A helical surface that mixes greasy side chains with charged ones poses an awkward chemical problem. A binder has to cover the nonpolar parts without stranding nearby charges away from water and without a partner. Here that surface belongs to a bacterial RelE/ParE family toxin from a type II toxin-antitoxin system, and the binder is an antibody Fv. All structures and binding outcomes below come from computed predictions rather than measurements.

Target sequence: MMFSLRLTEAAQSDIIEILVWSEAEFGERVRGLYEHLIATALRDIAAAPERPGSKSRPELGSDARSWHLRGSRDRARRSDGVVNRPRHFLIYKVADNRTIVITRILHDAMELRRHLPSSADHPFRDADH

Starting design: VH: EVQLLESGGGLVQPGGSLRLSCAASGFDDDSYAMSWVRQAPGKGLEWVSAIRLLLGIGYYADSVKGRFTISRDNSKNTLYLQMNSLRAEDTAVYYCAKFTSKRSYWGQGTLVTVSS VL: DIQMTQSPSSLSASVGDRVTITCRASQSINNKLNWYQQKPGKAPKLLIYAYNKLASGVPSRFSGSGSGTDFTLTISSLQPEDFATYYCQQYNSAPPSTFGQGTKVEIK

In silico complex, binder last:
């Protein structure tokens, strides 16, 4: 039985930014593949929110979990391709009433910066803004 | 060939509800959103809502958030806009539209009048 | 949301005139900008996509230019059938898509 799934406004904005970025960088075919990958990952988490590869992330919040989109890559393969190197995490929590709340969808380099001590380190590459 | 046909417009009192439908045919690419765009009499175009077909996620302009709900019925290839708590400023022609990277598709529009 | 500001709100011009209409986005839109023509009682018609590419069947007197946040629609030689209202739209494969408030072109 699948969990109910809800996206915060921030997560919905993150999706928009990812789709805009992927189309700008790689064209509309890859943007379509990235959208399909996100849809597959949402479905994967809704089916089993603590599936192998899902990680508890207490540093992001006491109930927080992460799922890297690479874990959904093979299930998201289409006849016109696959995202070769997925670069994003789904950040979510499992709430009461079998509901999953997707709180953010973050580039994996951005997640590393958010966990570092408050430092003056410059953002170092492909991070969307 | 993509074709869009809106229906369900009419006269409704303030605070009332109305559901618009958009019958869509010829779609073979669900990697683009479907949208509702409205135009008040003598005014410009205003984007109202869209749904990403693959994700099933609806997006809304601030002016309608919490009052309008976009949805679709895949078995009938139909897009809906459920409009609740209608106000006089919601009076407009409502277009169903699809925007791709190279083309735009528009229906003929359906008129919604919100008046006592 | 990205705000689109068109200028002017209206203009009057003679047949044969060069007409320019500008559109400013509140932030960079990666050249994802459309121009539409709308005549009374009709749905909008796409003229220009991707800021400078002519849509199919559109006369070559229409052109688009610009970059970043500032974009221009040009009609090189205004014709009687060009009486209409013109809109810019930032579009994206992801919503929202927002429109400028429009520019009404009246032929003298």
């Amino acid at each position: 039985m699948m969990f109910s799934l809800r996206l915060t406004e921030a997560a919905q904005s993150d999706i928009i930014e990812i789709l805009v970025w992927s189309e700008a960088e790689f064209g509309e075919r890859v943007r379509g593949l990235y959208e399909h990958l996100i849809a597959t990952a949402l479905r994967d988490i809704a089916a089993a929110p603590e599936r192998p590869g899902s990680k508890s992330r207490p540093e992001l919040g006491s109930d927080a979990r992460s799922w890297h989109l690479r874990g959904s890559r093979d299930r998201a393969r289409r006849s016109d391709g696959v995202v070769n190197r997925p670069r994003h995490f789904l950040i979510y929590k499992v709430a009461d009433n079998r509901t999953i709340v997707i709180t953010r969808i973050l580039h994996d380099a951005m997640e590393l910066r958010r966990h570092l001590p408050s430092s003056a380190d410059h953002p170092f590459r492909d991070a969307d803004h | 060939e993509v074709q869009l046909l809106e229906s369900g417009g009419g006269l409704v009192q303030p605070g009332g509800s109305l559901r618009l439908s958009c019958a869509a045919s010829g779609f073979d690419d669900d990697s683009y959103a479907m949208s509702w765009v409205r135009q008040a009499p003598g005014k410009g175009l205003e984007w109202v809502s869209a749904i990403r077909l693959l994700l099933g996620i609806g997006y809304y302009a601030d002016s309608v958030k919490g009052r309008f709900t976009i949805s679709r019925d895949n078995s009938k290839n139909t897009l809906y806009l459920q409009m609740n708590s209608l106000r006089a400023e919601d009076t407009a022609v409502y277009y169903c539209a699809k925007f791709t990277s190279k083309r735009s598709y528009w229906g003929q529009g359906t008129l919604v009048t919100v008046s006592s | 949301d990205i705000q689109m500001t068109q200028s002017p709100s209206s203009l009057s011009a003679s047949v044969g005139d060069r007409v320019t209409i500008t559109c400013r986005a509140s932030q960079s839109i990666n050249n994802k900008l459309n121009w539409y023509q709308q005549k009374p009682g009709k749905a909008p018609k796409l003229l220009i996509y991707a800021y400078n590419k002519l849509a199919s069947g559109v006369p070559s007197r229409f052109s688009g230019s610009g970059s970043g946040t500032d974009f221009t629609l040009t009609i090189s030689s205004l014709q009687p059938e060009d009486f209409a209202t013109y809109y810019c739209q930032q579009y994206n494969s992801a919503p929202p898509s927002t429109f400028g408030q429009g520019t009404k072109v009246e032929i003298k």

Residues are numbered sequentially along each chain, not by an antibody numbering scheme, and binder residues are marked heavy or light. Each mutant is made from, and compared with, the best design so far, called the incumbent. At first that is the starting design.

## Mutant 1

Q: What does heavy L55P/Y59H do in CDR-H2?

A: It is predicted to be harmful. Heavy L55 lies against target I15, E35, I38 and A39, and heavy Y59 against target Q12 and I16. In the mutant the Fv sits differently: proline meets target Q12, I15 and I16, while histidine has no lasting contact. Both side chains shrink and proline constrains the backbone, so either swap could be responsible.

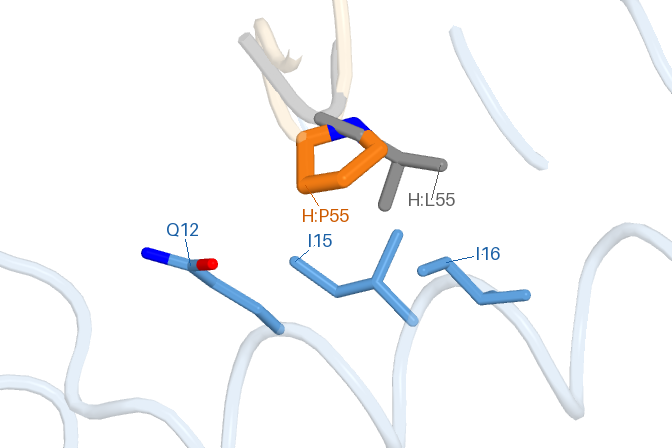
Heavy L55P near target Q12, I15 and I16, with the old binder laid onto the new pose, the old side chain gray, the new one orange and target residues blue. Dashes in these pictures mark polar contacts in a single prediction; a bond that most other predictions lack is treated as absent in the text.

## Mutant 2

Q: How does light P95Y fare in CDR-L3?

A: It is predicted to be tolerated, with no clear gain. Proline only grazes target I16, whereas tyrosine rests against target I16 and V20. An aromatic ring suits these nonpolar residues, but the added contact does not displace the incumbent.

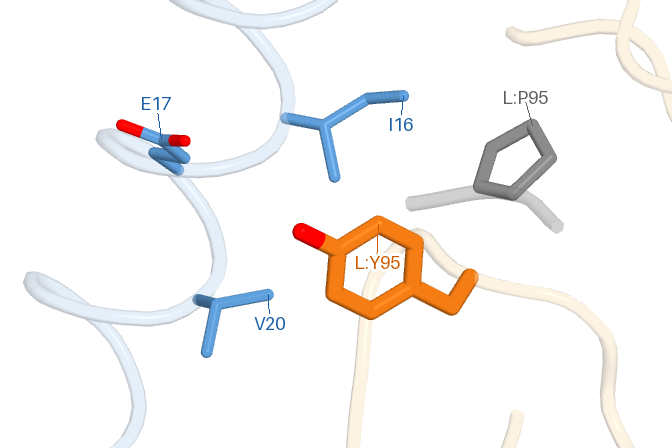
Light P95Y with target I16, E17 and V20.

## Mutant 3

Q: What follows from heavy L54K/L55F in CDR-H2?

A: Predicted affinity decreases sharply. In the incumbent, heavy L54 leans on target E35 and H36, and heavy L55 fits among target I15, E35, I38 and A39. The mutant cannot be placed on the target with confidence, so it has no new contacts to interpret. The added charge, the bulky ring or both may be at fault.

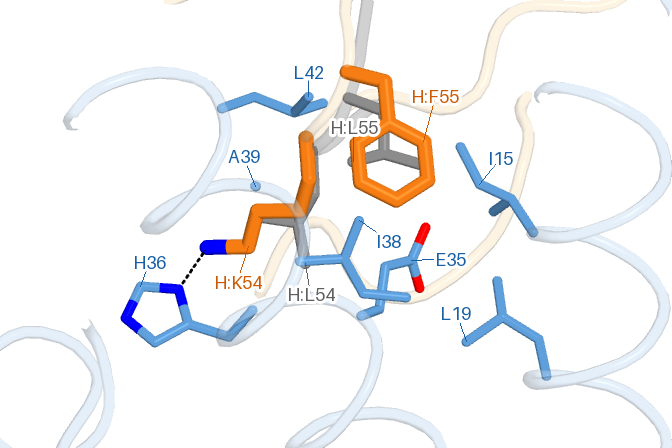
Heavy L54K/L55F with target I15, L19, E35, H36, I38, A39 and L42.

## Mutant 4

Q: What happens with heavy S31G in CDR-H1?

A: The mutant is predicted to bind worse. Glycine keeps serine's backbone hydrogen bond to target R31, but light K32 no longer lies snugly against target E23. The local contact does not explain the decline, though a more flexible loop might let the Fv shift.

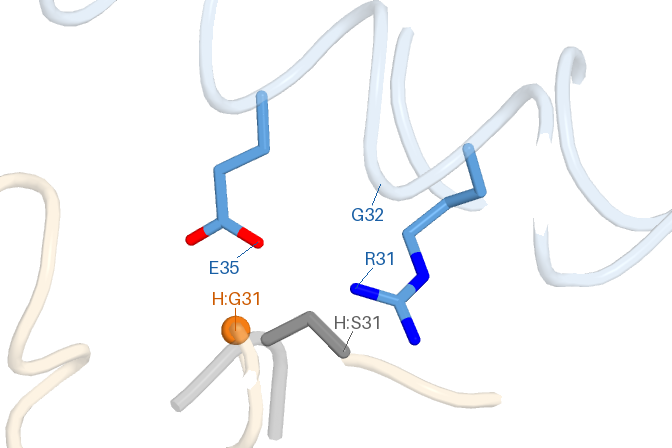
Heavy S31G with target R31, G32 and E35.

## Mutant 5

Q: How does heavy S101Q in CDR-H3 affect binding?

A: It is expected to reduce affinity greatly. Serine hydrogen-bonds to target E28, while glutamine merely presses against it, and heavy L55 loses touch with target I15. The longer side chain probably fits poorly where a short hydroxyl reaches the carboxylate.

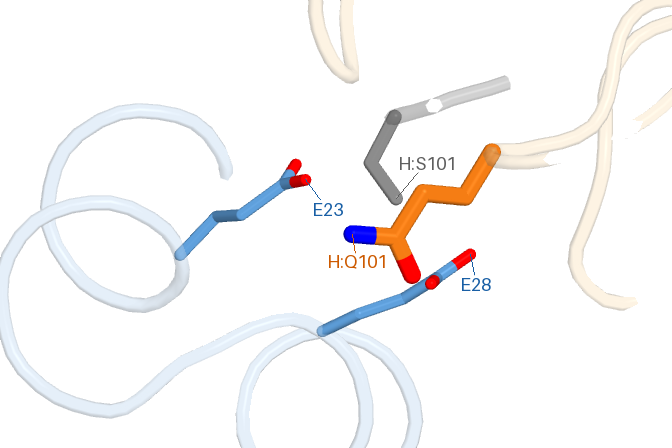
Heavy S101Q with target E23 and E28.

## Mutant 6

Q: What is the effect of heavy S31D in CDR-H1?

A: It is predicted to be damaging. Aspartate retains the backbone hydrogen bond to target R31, adds contact with target G32 and forms a salt bridge with target R78. These gains do not explain the outcome. One possibility is that pairing with a loop arginine fails to repay the cost of pulling a carboxylate out of water.

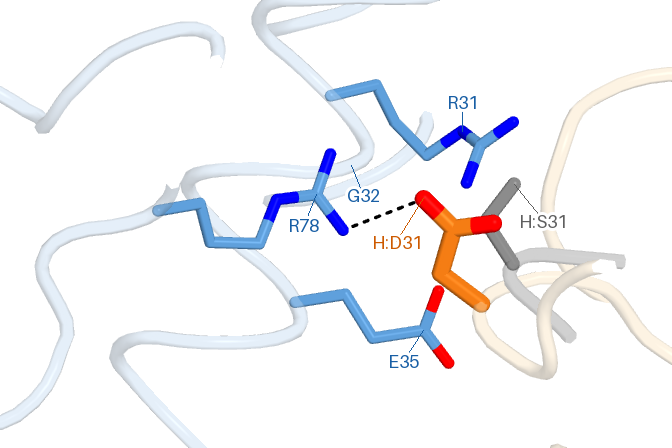
Heavy S31D with target R31, G32, E35 and R78.

## Mutant 7

Q: What does light A94Y do in CDR-L3?

A: It is predicted to be helpful, and the mutant becomes the incumbent. Alanine nestles against target I16 and L19, whereas tyrosine only brushes target I16 and V20. So light a touch does not account for the gain. The larger residue may instead change how the loop sits on the helix.

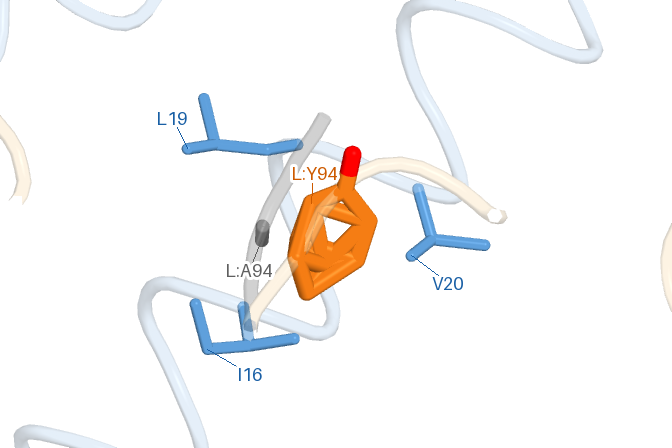
Light A94Y with target I16, L19 and V20.

## Mutant 8

Q: How does light P96I fare in CDR-L3?

A: It is predicted to be harmless, but the incumbent stays. Proline has no consistent target contact, while isoleucine reaches target I16. Elsewhere, heavy R52 moves away from the like charge of target R31, heavy Y59 loses its packing against target Q12, and light K32 loses its salt bridge with target E23. The gains and losses plausibly cancel.

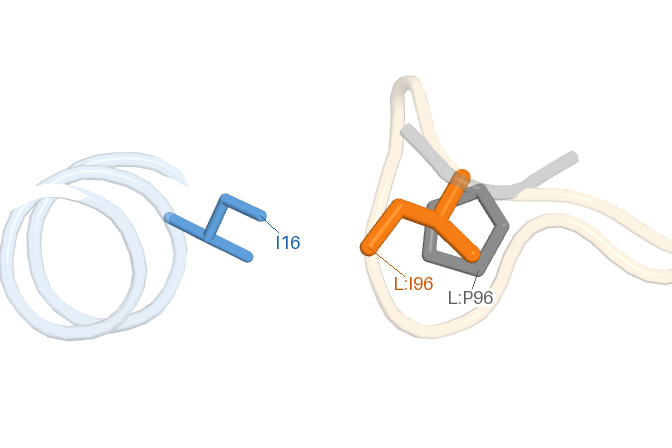
Light P96I with target I16.

## Mutant 9

Q: What comes of heavy L54E/S101N, in CDR-H2 and CDR-H3?

A: The mutant is predicted to bind much worse. Heavy L54 covers target E35 and H36; glutamate instead hydrogen-bonds to target H36, touches it and target A39, and pairs with target R43. Asparagine at heavy 101 keeps the hydrogen bond to target E28 and also presses against it.

These contacts look favorable and leave the decline largely unexplained. However, heavy L55 lets go of target I15, as it does with heavy S101Q, so a larger residue at heavy 101 may shift the fit. Neither swap can be blamed alone.

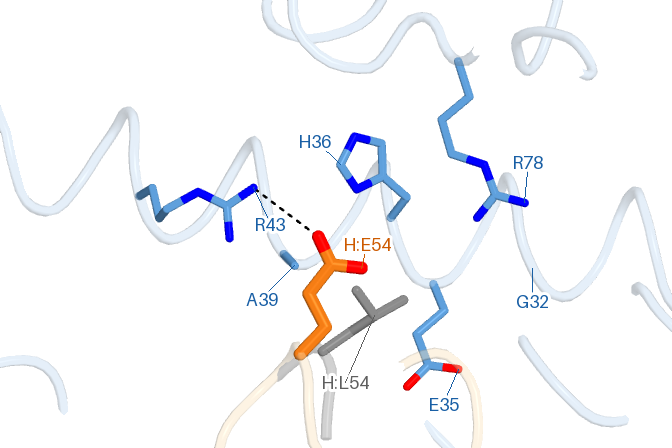
Heavy L54E with target G32, E35, H36, A39, R43 and R78.

## Mutant 10

Q: What does light S93R/Y94W do in CDR-L3?

A: Predicted affinity increases, and both swaps enter the new incumbent. Light S93, which hydrogen-bonds to target E23 and R31 in the starting design, by now only skims target V20. Arginine lays its chain along target I16 and V20 and forms a salt bridge with target E17. At light 94, tryptophan trades tyrosine's faint contacts for a seat against target R31, the kind of cationic residue an indole ring suits.

Heavy Y59 loses a hydrogen bond to the backbone of target Q12. This mutant alone cannot divide the credit between its swaps.

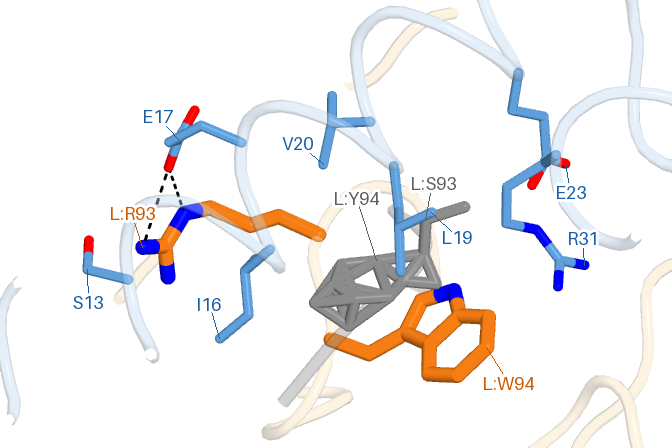
Light S93R/Y94W with target S13, I16, E17, L19, V20, E23 and R31.

## Mutant 11

Q: What happens with light R93S, keeping light W94?

A: The swap is predicted to be very harmful. Serine makes only glancing contact with target I16 and V20, and the salt bridge with target E17 disappears. This isolates the value of arginine beside light W94, probably because one side chain both covers the nonpolar patch and reaches the acid at its edge.

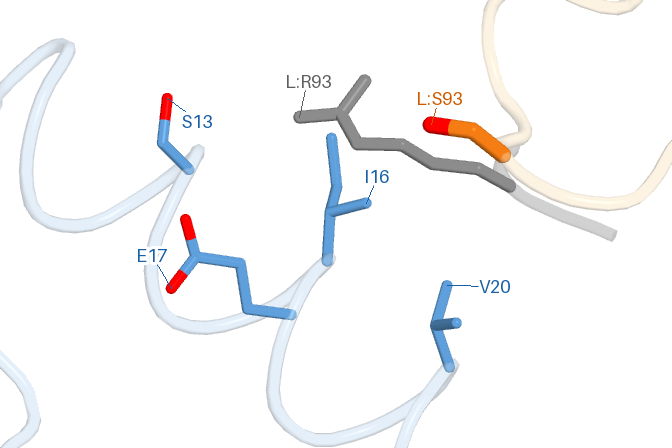
Light R93S with target S13, I16, E17 and V20.

## Mutant 12

Q: How does heavy L55I in CDR-H2 affect binding?

A: It is expected to enhance affinity, and it is carried forward in the incumbent. Isoleucine touches the same residues as leucine: target I15, E35, I38 and A39. With the partners unchanged, the likely difference is shape, as branching nearer the backbone may fit this mostly nonpolar hollow more closely.

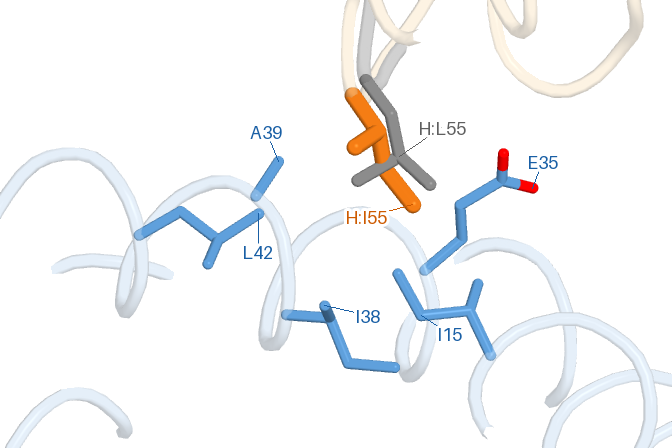
Heavy L55I with target I15, E35, I38, A39 and L42.

## Mutant 13

Q: What is the effect of light W94Y, keeping light R93?

A: Predicted affinity decreases. Tryptophan lies against target R31, whereas tyrosine leaves it and just grazes target I16. Heavy R52 gains packing against target L19 and E35, and light R93 gains a hydrogen bond to target S13, but these do not compensate. Tryptophan therefore contributes in this setting, probably through its broader ring meeting the arginine.

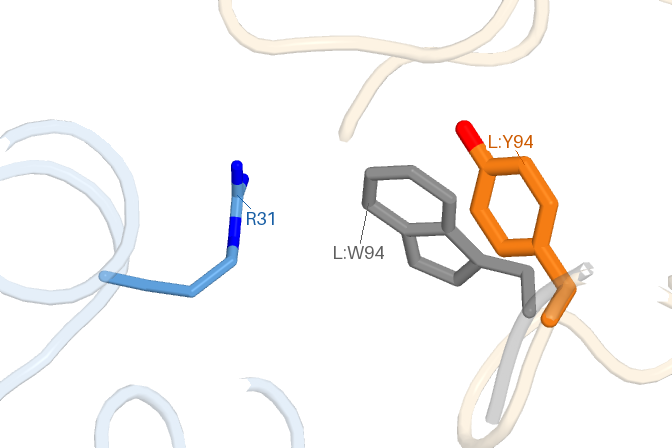
Light W94Y with target R31.

## Mutant 14

Q: What follows from combining heavy R52L in CDR-H2 with light N92Y in CDR-L3?

A: The pair is predicted to be severely damaging. Heavy R52 forms a salt bridge with target E35 despite lying near the positive target R31; leucine gives this up to touch target I16 and L19. Light 92 only brushes target V20 before and after.

Heavy Y32 gains packing with target R31, and light W94 with target I16. But heavy Y32 loses its hydrogen bond to target E28, light K32 its salt bridge with target E23, and light R93 its contact with target V20. The lost polar links are a plausible cause, though neither swap is isolated.

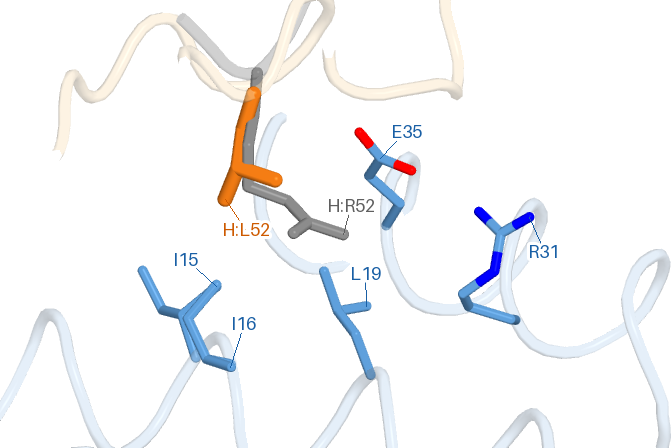
Heavy R52L with target I15, I16, L19, R31 and E35.

## Mutant 15

Q: What does heavy K102N do in CDR-H3?

A: It is predicted to be neutral, and it is not kept. Neither lysine nor asparagine engages the target steadily, so this charge appears to matter little to the interface.

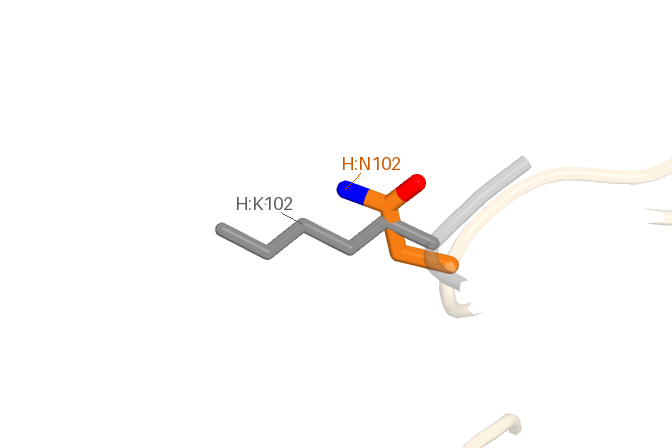
Heavy K102N, with no target residue close enough to be drawn.

## Mutant 16

Q: How does heavy S31I fare in CDR-H1?

A: It is expected to reduce affinity substantially. The backbone hydrogen bond to target R31 vanishes, and isoleucine finds no stable contact. Heavy Y32 loses its hydrogen bond to target E28 and light W94 leaves target R31, although heavy R52 picks up target L19. Together with the glycine and aspartate results, this suggests that a small, neutral, polar side chain seats the loop best.

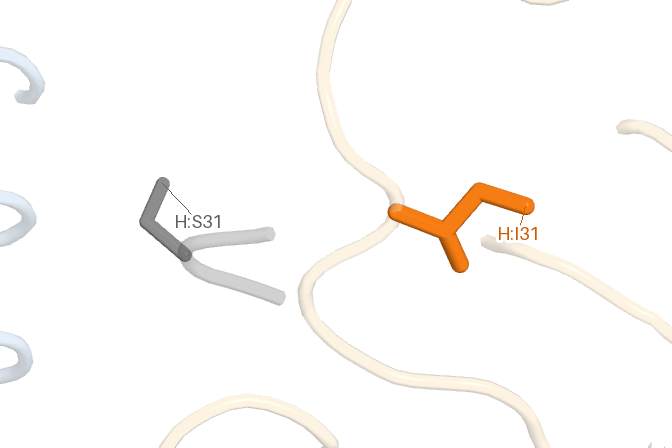
Heavy S31I, with the old binder laid onto the new pose and no target residue close enough to be drawn.

## Mutant 17

Q: What happens with heavy T100Q in CDR-H3?

A: Predicted affinity is essentially unchanged, and the incumbent stands. Neither threonine nor glutamine holds a contact with the target, which may be why this position accepts a longer side chain while its neighbor, heavy 101, does not.

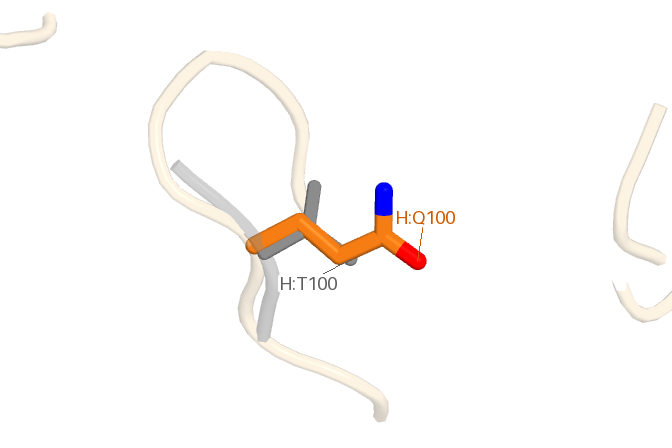
Heavy T100Q, with no target residue close enough to be drawn.

## What the target wants

The best design is mutant 12, which differs from the start by heavy L55I and light S93R/A94W. It is predicted to bind far better than the starting design, and its interface is modelled with confidence.

Final design: VH: EVQLLESGGGLVQPGGSLRLSCAASGFDDDSYAMSWVRQAPGKGLEWVSAIRLLIGIGYYADSVKGRFTISRDNSKNTLYLQMNSLRAEDTAVYYCAKFTSKRSYWGQGTLVTVSS VL: DIQMTQSPSSLSASVGDRVTITCRASQSINNKLNWYQQKPGKAPKLLIYAYNKLASGVPSRFSGSGSGTDFTLTISSLQPEDFATYYCQQYNRWPPSTFGQGTKVEIK

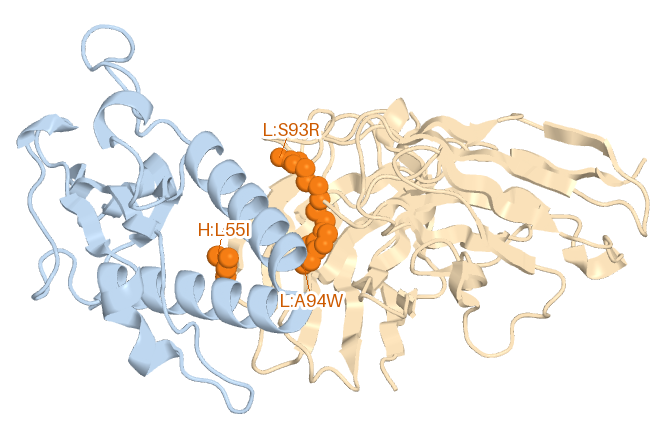
The whole final complex, with the target pale blue, the binder pale orange and the side chains that differ from the start as orange spheres.

The predictions favor aliphatic side chains in CDR-H2: isoleucine at heavy 55 against target I15, I38 and A39, beside heavy L54 over target E35 and H36. Heavy I57 and Y59 extend the cover to target L7, Q12 and I16. In CDR-L3 they favor arginine at light 93, spanning target I16, V20 and E17, together with tryptophan at light 94 against target R31.

The favored design also supplies partners for the other acids: heavy R52 for target E35, light K32 for target E23, framework heavy K65 for target E9, and heavy Y32 and S101 for target E28. Most of these roles rest on modelled contacts rather than single swaps. Serine is preferred at both heavy 31 and heavy 101.

The predictions argue against glycine, aspartate or isoleucine at heavy 31 and glutamine at heavy 101. Charge at heavy 54, proline or phenylalanine at heavy 55, and loss of heavy R52 or Y59 also look risky, though each appears only alongside another swap. Light 95 and 96 and heavy 100 and 102 accept the swaps tried without clear benefit. An added contact, even a salt bridge, does not by itself mean better predicted binding.